Redesigning a nanobody against a DUF1918 protein

The surface this nanobody covers on its target, a DUF1918 domain-containing protein, is made of loops, strands and short helical stretches. Positively charged arginines lie alongside a histidine and nonpolar side chains such as methionine and proline.

The target sequence: MSGERVGFRFTHADAVVKRNPQGRSRRGWVMEAVEQTTSRGTKMPAYRIRWRDSERPEIVLQHMLIADPDPTPPPEGVNLVPPAPKA

The starting nanobody: QVQLQESGGGLVQPGGSLRLSCAASGSSISGYDVGWYRQPPGKQREWVATIITTGLTGYADSVKGRFAISRDNAKNTVYLQMNDLKPEDTAVYYCNAVRKYGESWGQGTQVTVSS

Predicted starting complex, target first:
Amino acid sequence: MSGERVGFRFTHADAVVKRNPQGRSRRGWVMEAVEQTTSRGTKMPAYRIRWRDSERPEIVLQHMLIADPDPTPPPEGVNLVPPAPKA
Amino acid sequence: QVQLQESGGGLVQPGGSLRLSCAASGSSISGYDVGWYRQPPGKQREWVATIITTGLTGYADSVKGRFAISRDNAKNTVYLQMNDLKPEDTAVYYCNAVRKYGESWGQGTQVTVSS
Repeated sequence: MSGERVGFRFTHADAVVKRNPQGRSRRGWVMEAVEQTTSRGTKMPAYRIRWRDSERPEIVLQHMLIADPDPTPPPEGVNLVPPAPKA
Repeated sequence: QVQLQESGGGLVQPGGSLRLSCAASGSSISGYDVGWYRQPPGKQREWVATIITTGLTGYADSVKGRFAISRDNAKNTVYLQMNDLKPEDTAVYYCNAVRKYGESWGQGTQVTVSS
């Protein structure tokens, strides 16, 4: 049985904005696409994000993100390589 | 550009049910990931449920098994069926439609769950 495909909109190093109309919008870059499993076992598109203002990455569902309308490349020294997977 | 209008909110007793509607105009809803968010009194807006363009759905843990999101492309409308309502479900509920380059929000509908 084929698994369901998850439609990703973004790829590595894309500049994105987390939508937050009640608070500050947060800007960052895509490290990697990931699949988030729902309670029913289906998978939703998500991303590990490197924030401009934090070295701690965050997993964010795709529907929370839009493309940054004023994209910039990551500054020198910003690492977008995702952590290696653990067994 | 899509415009969104929520409806179906109101006052309901604990254990009751409501169905919220998010009617879209100006564009087809089928091209968007559509979600419901809520803002409880004095708290930040939080995600509730989403139906993506492929029809897959996702839910916050606090509402799993009680809420169901669905889409009717012929009516250009997304629904949130809310069952077994609890006082903590009291909030303004917002509909949101998002695609790669932009998003739209509705104006919100109040849901109050009170004995």

Numbering runs sequentially along each chain, without an antibody scheme. Structures and outcomes alike are computed, with nothing measured. Each round makes its swaps in the running best, initially the starting nanobody, and is compared with it.

Q: What does Y101R do in the binder's CDR3 loop?

A: It ranks far lower. Tyr101 rests against the target's Ala67, and with arginine the complex cannot be placed reliably. A flexible, charged chain may be a poor substitute for a ring on this nonpolar spot.

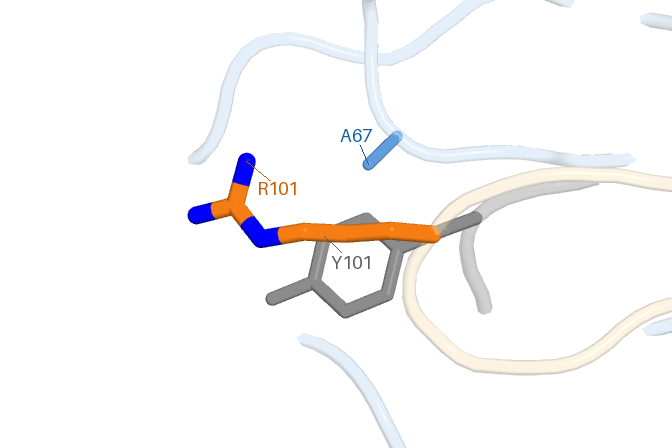
Y101R beside the target's Ala67, with the old side chain gray, the new one orange and target residues blue. The close-ups each come from a single predicted structure, whose polar contacts are dashed; the text counts only contacts that most of the models share.

Q: What about G102Y, next door?

A: The ranking is about the same. Gly102 grazes the target's Ile66, and tyrosine finds no lasting contact, so the ring seems tolerated but idle. The running best stays.

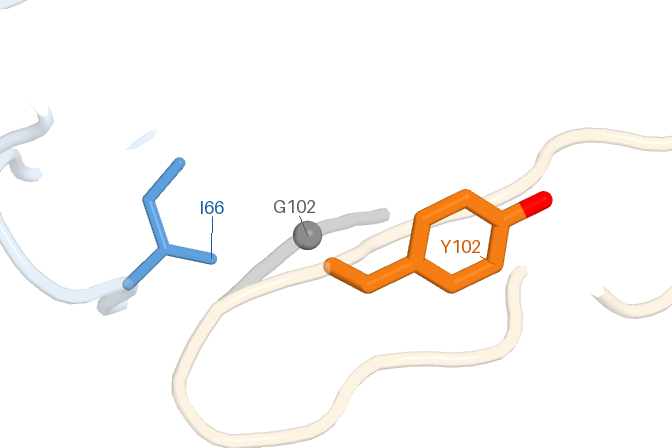
G102Y near the target's Ile66.

Q: How do I52W in CDR2 and E103Q in CDR3 fare together?

A: The variant is predicted to bind far more weakly. Ile52 lies against the target's Met44 and Pro45, while Glu103 forms a salt bridge, a pairing of opposite charges, with the target's Arg19. No dependable arrangement emerges afterward. Either tryptophan's bulk or the missing charge could be responsible.

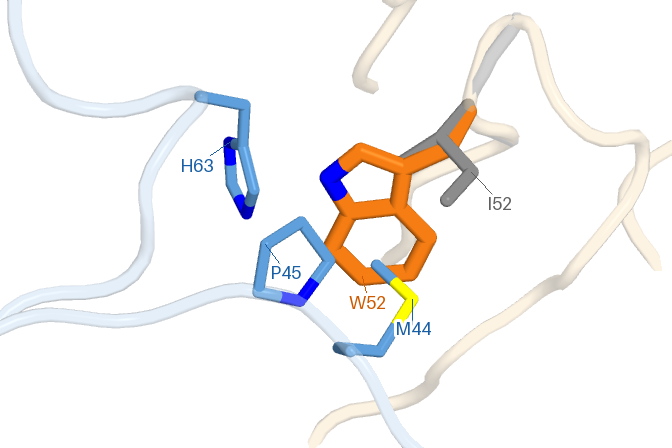
I52W laid onto the earlier pose, with the target's Met44, Pro45 and His63.

Q: And T50H, in CDR2?

A: It underperforms in silico. Thr50 touches the target's Met44 and His63 and hydrogen-bonds to the latter. Histidine leaves the binding geometry uncertain, perhaps because its ring is too large where a small hydroxyl-bearing residue fits.

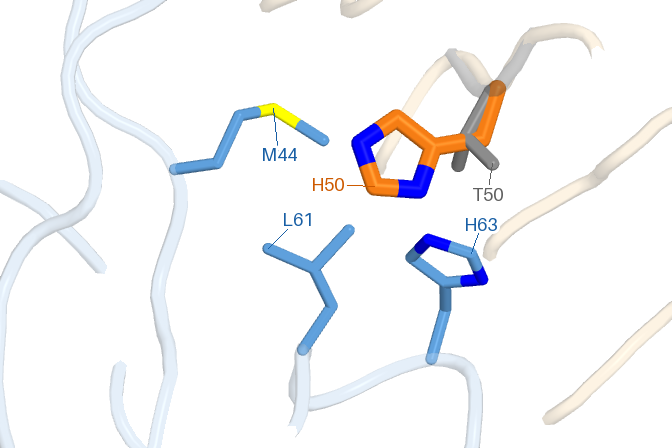
T50H laid onto the earlier pose, with the target's Met44, Leu61 and His63.

Q: What happens with D33N in CDR1 and G58L in CDR2?

A: This is expected to be a much weaker binder. Asp33 pairs with the target's Arg9 and leans on its His63, while Gly58 skims the target's Thr38 and Met44. The variant has no trustworthy placement, and lost charge cannot be separated from added bulk as the cause.

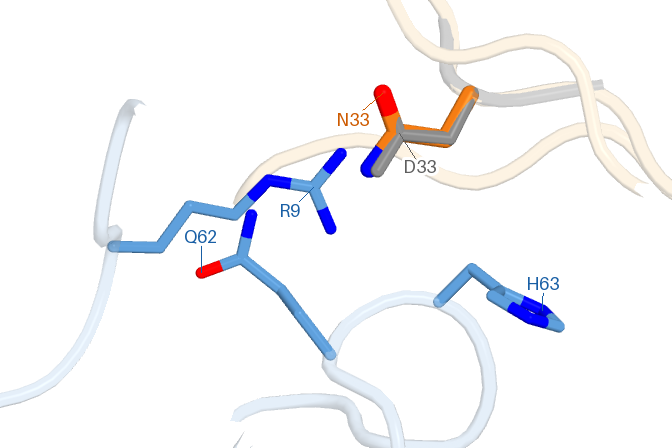
D33N laid onto the earlier pose, with the target's Arg9, Gln62 and His63.

Q: Where does R99S, in CDR3, land?

A: It ranks far lower. Arg99 only brushes the target's Arg9, Leu65 and Ile66, yet serine leaves the complex ill-defined. Such faint contacts do not explain the drop.

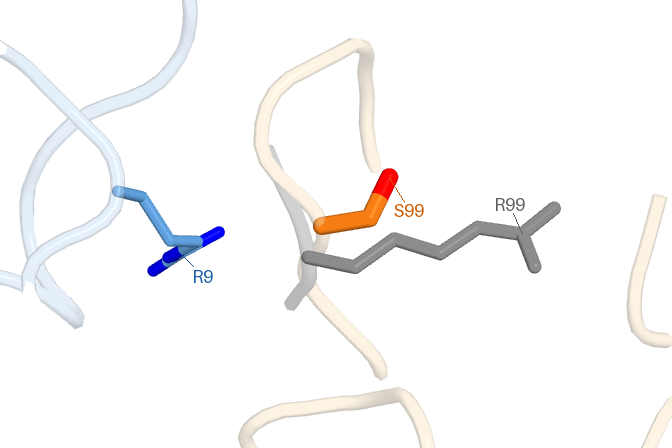
R99S near the target's Arg9.

Q: What comes of I52V with E103Y?

A: The pair underperforms badly in silico, and its orientation on the target is unclear. Valine offers less nonpolar surface to the target's Met44 and Pro45, and tyrosine cannot form a salt bridge with the target's Arg19. Either could matter.

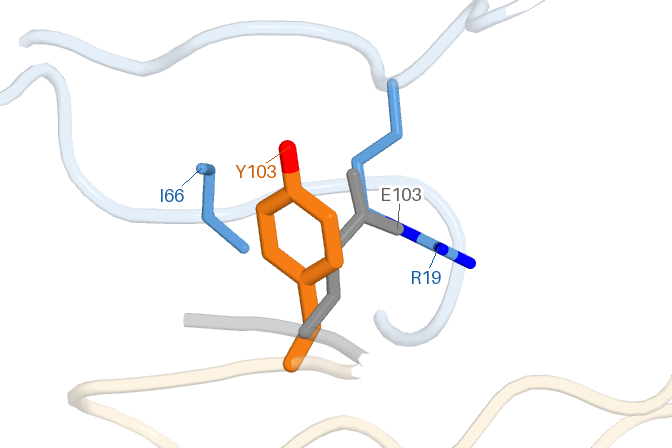
E103Y laid onto the earlier pose, with the target's Arg19 and Ile66.

Q: How about D33N with E103K?

A: Predicted binding is far weaker, with no convincing docked structure. The acidic partners of the target's Arg9 and Arg19 both disappear, and lysine could repel Arg19. This fits a need for negative charge, without showing which site matters more.

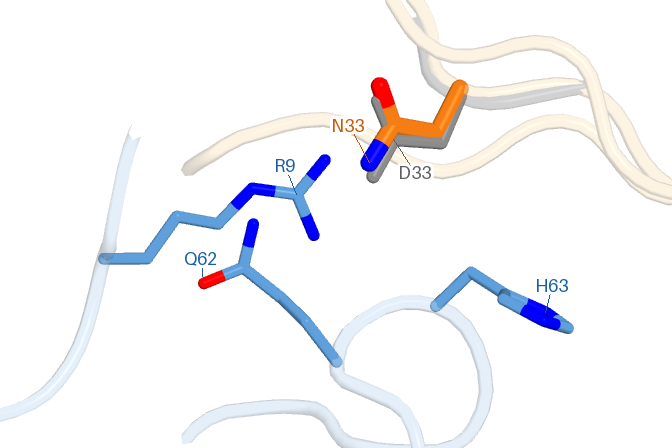
D33N laid onto the earlier pose, beside the target's Arg9, Gln62 and His63.

Q: And L56G in CDR2, with E103Y?

A: The result ranks far lower and cannot be positioned with confidence. Glycine removes the side chain that lies on the target's Thr42, while tyrosine takes away the charge facing the target's Arg19. Their effects are not separable here.

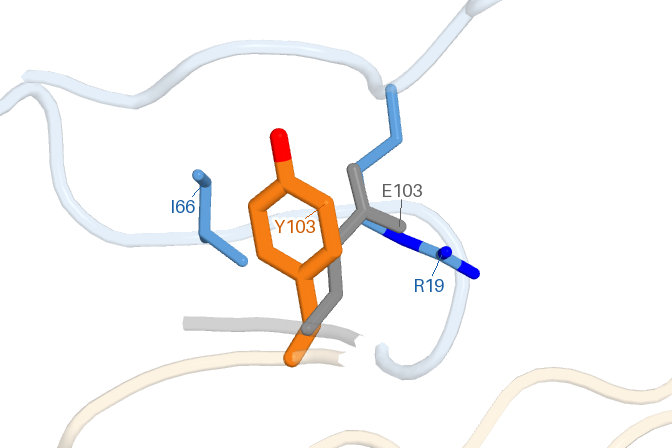
E103Y laid onto the earlier pose, near the target's Arg19 and Ile66.

Q: What do L56A and, in CDR3, K100L do?

A: A weaker binder is expected, and its placement is doubtful. Alanine shortens the side chain on the target's Thr42. Lys100 hydrogen-bonds to the backbone of the target's Arg9, lies against its Phe10 and makes a backbone-to-backbone bond with its Ala67. Leucine keeps a backbone but lacks lysine's reach and polar tip, which may be the cost.

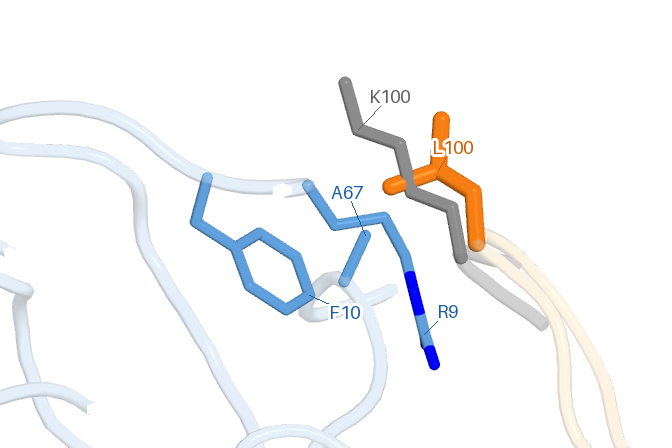
K100L with the target's Arg9, Phe10 and Ala67.

Q: What does R99E do?

A: It is predicted to bind more tightly, and becomes the running best. Glu99 brushes the target's Arg9, Leu65 and Ile66 just as arginine does, so the contacts offer no explanation. Negative charge near Arg9 might help, but simply removing the positive charge cannot be the answer, given serine's result.

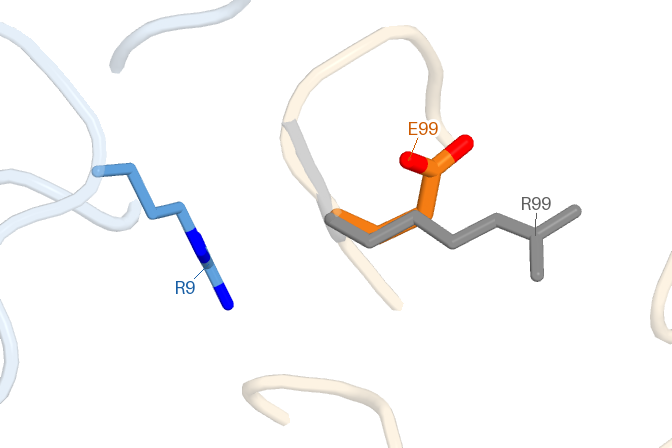
R99E near the target's Arg9.

Q: With Glu99 in place, how do D33P and G102H fare?

A: They rank far lower, with no settled geometry. Proline gives up the salt bridge to the target's Arg9 and constrains the backbone, while histidine adds a ring near the target's Ile66. Tyrosine's earlier tolerance at 102 casts suspicion on the proline, though neither swap is isolated.

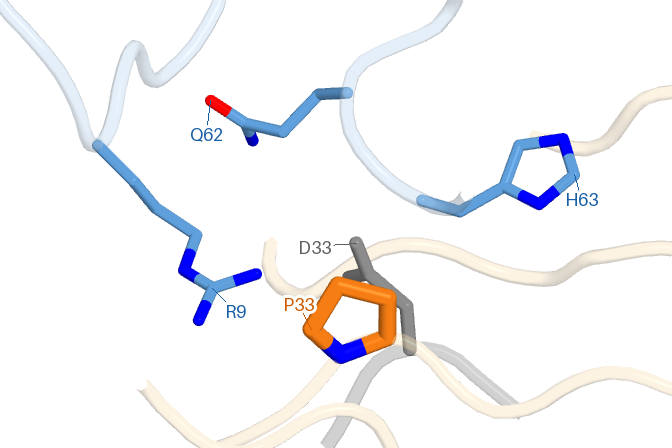
D33P with the target's Arg9, Gln62 and His63.

Q: What about V98M and G102N, both in CDR3?

A: The variant underperforms severely in silico and lacks a reliable position. Compact Val98 sits against the target's Arg19, which the longer methionine might crowd. Asparagine replacing the glycine by the target's Ile66 could also contribute.

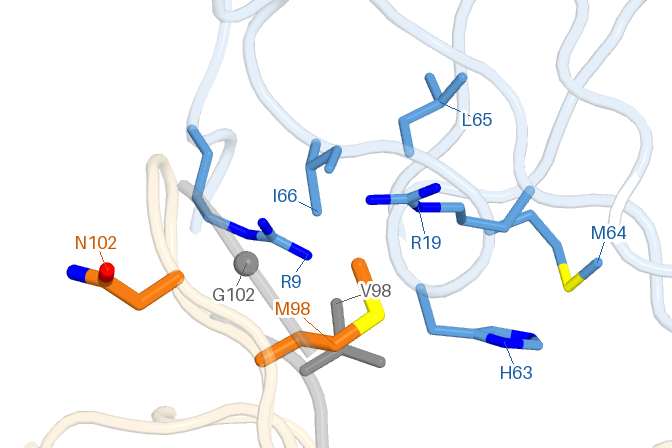
V98M and G102N with the target's Arg9, Arg19, His63, Met64, Leu65 and Ile66.

Q: What follows from L56F with E103S?

A: Binding is predicted to be much weaker, and the fit becomes uncertain. In the running best, Leu56 only skims the target's Lys43 and Met44. Phenylalanine enlarges it, while serine removes the charge paired with the target's Arg19, a loss shared by every swap at 103.

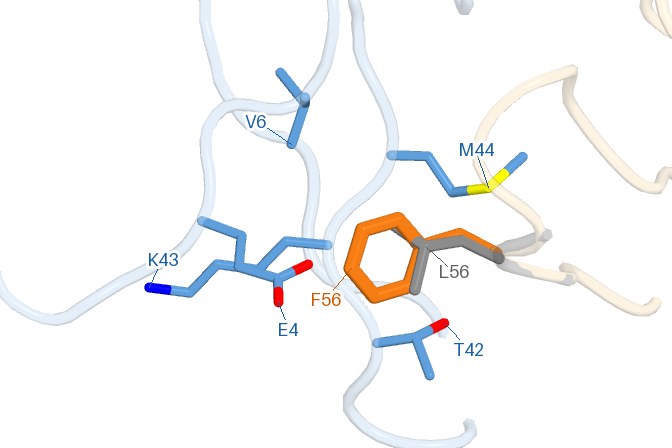
L56F laid onto the earlier pose, with the target's Thr42, Lys43 and Met44.

Q: And L56Y alone?

A: It ranks about level, leaving the running best in place. Tyr56 settles against the target's Thr42 and Lys43, but the binder's Tyr59 loses the target's Arg40, and the binder's Lys64 loses the target's Ser39. These changes may cancel. Since a ring fits here, E103S looks the likelier problem in the previous round.

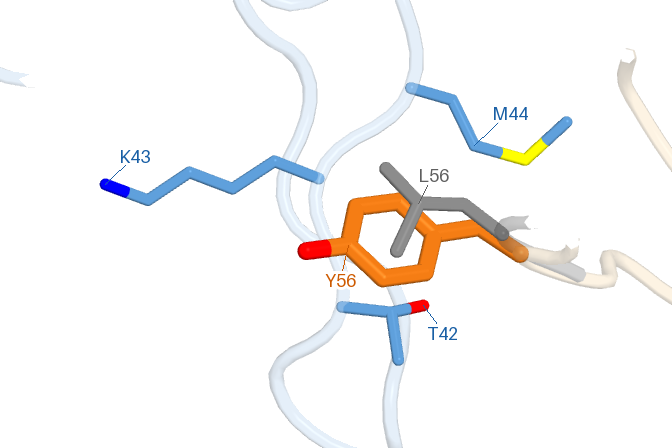
L56Y with the target's Thr42, Lys43 and Met44.

Q: What do Y59E in CDR2 and E99Y do together?

A: Predicted binding is essentially unchanged, and neither is kept. Like Tyr59, Glu59 lies on the target's Arg40, but it adds a salt bridge there and a backbone hydrogen bond to the target's Ser39. Tyr99 grazes the target's Arg9 and Ile66 but no longer its Leu65. A gain at 59 could be masking a loss at 99.

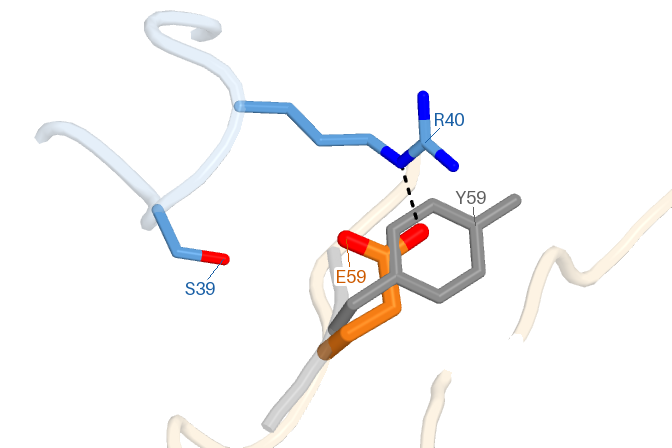
Y59E with the target's Ser39 and Arg40.

Q: How does D33H fare?

A: It is expected to be a far weaker binder, with no credible placement. Histidine replaces the acid that pairs with the target's Arg9 and touches its His63. This swap stands alone, so it ties the drop to position 33 and suggests that aspartate's charge, small size or both are needed.

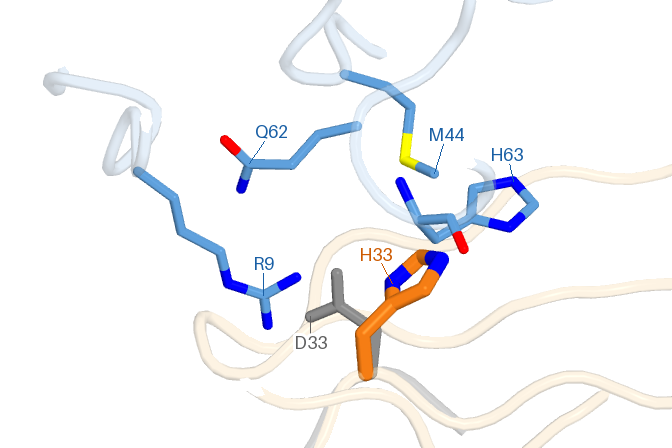
D33H laid onto the earlier pose, with the target's Arg9, Met44, Gln62 and His63.

Q: What about L56S and T57A, neighbors in CDR2?

A: They outperform the running best in silico and are carried forward. Ser56 trades leucine's faint contacts for a hydrogen bond to the backbone of the target's Lys43. Ala57 keeps threonine's backbone bond to the target's Thr42 and adds one to its Thr38. Smaller side chains may let CDR2 approach these strands more closely, though neither swap can take sole credit.

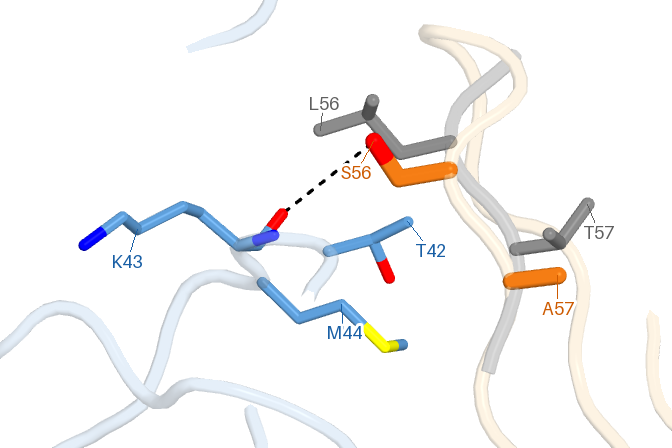
L56S and T57A with the target's Thr42, Lys43 and Met44.

Q: Where do S56A and G58T lead from there?

A: The variant ranks higher and becomes the running best. Thr58 packs against the target's Met44, which glycine scarcely reaches. Ala56 gives up serine's hydrogen bond and lightly touches the target's Thr42, Lys43 and Met44. The binder's Ala57 also loses its bond to Thr42, and its Tyr59 leaves the target's Arg40. The new packing may outweigh these losses, but the swaps are not tested apart. Alanine's tolerance here points toward K100L as the trouble in their earlier pairing.

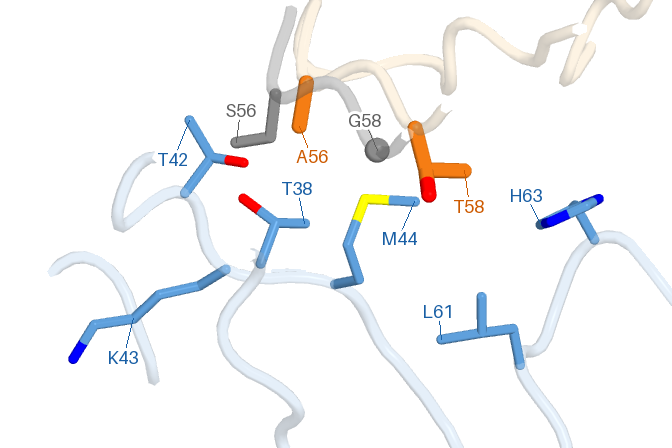
S56A and G58T with the target's Thr38, Thr42, Lys43, Met44, Leu61 and His63.

That design is the overall best. It carries L56A, T57A, G58T and R99E, ranks far above the start and has a confidently predicted interface.

The final nanobody: QVQLQESGGGLVQPGGSLRLSCAASGSSISGYDVGWYRQPPGKQREWVATIITTGAATYADSVKGRFAISRDNAKNTVYLQMNDLKPEDTAVYYCNAVEKYGESWGQGTQVTVSS

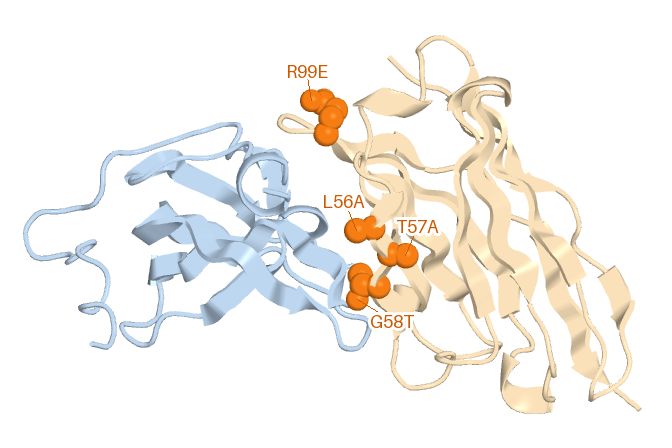
The final complex, with the target pale blue, the binder pale orange and side chains that differ from the start as orange spheres.

The predictions favor a binder that meets the target's arginines with acids: Asp33 for Arg9 and Glu103 for Arg19, although 103 is never changed alone. The binder's Tyr37 and Asn96 also hydrogen-bond to Arg19, with Val98 packed alongside. The target's His63 is served by small, polar Thr50 and aromatic Trp47, and its Met44 by the moderately sized Ile52 and Thr58. In CDR3, the predictions favor glutamate at 99, a long, polar lysine at 100 by the target's Arg9 and Phe10, and tyrosine at 101 over its Ala67. Small residues at 56 and 57 appear in the highest-ranked designs, while tyrosine at 56 or 102 brings no gain. They argue against removing either salt-bridging acid, or placing histidine at 50, serine at 99 or arginine at 101.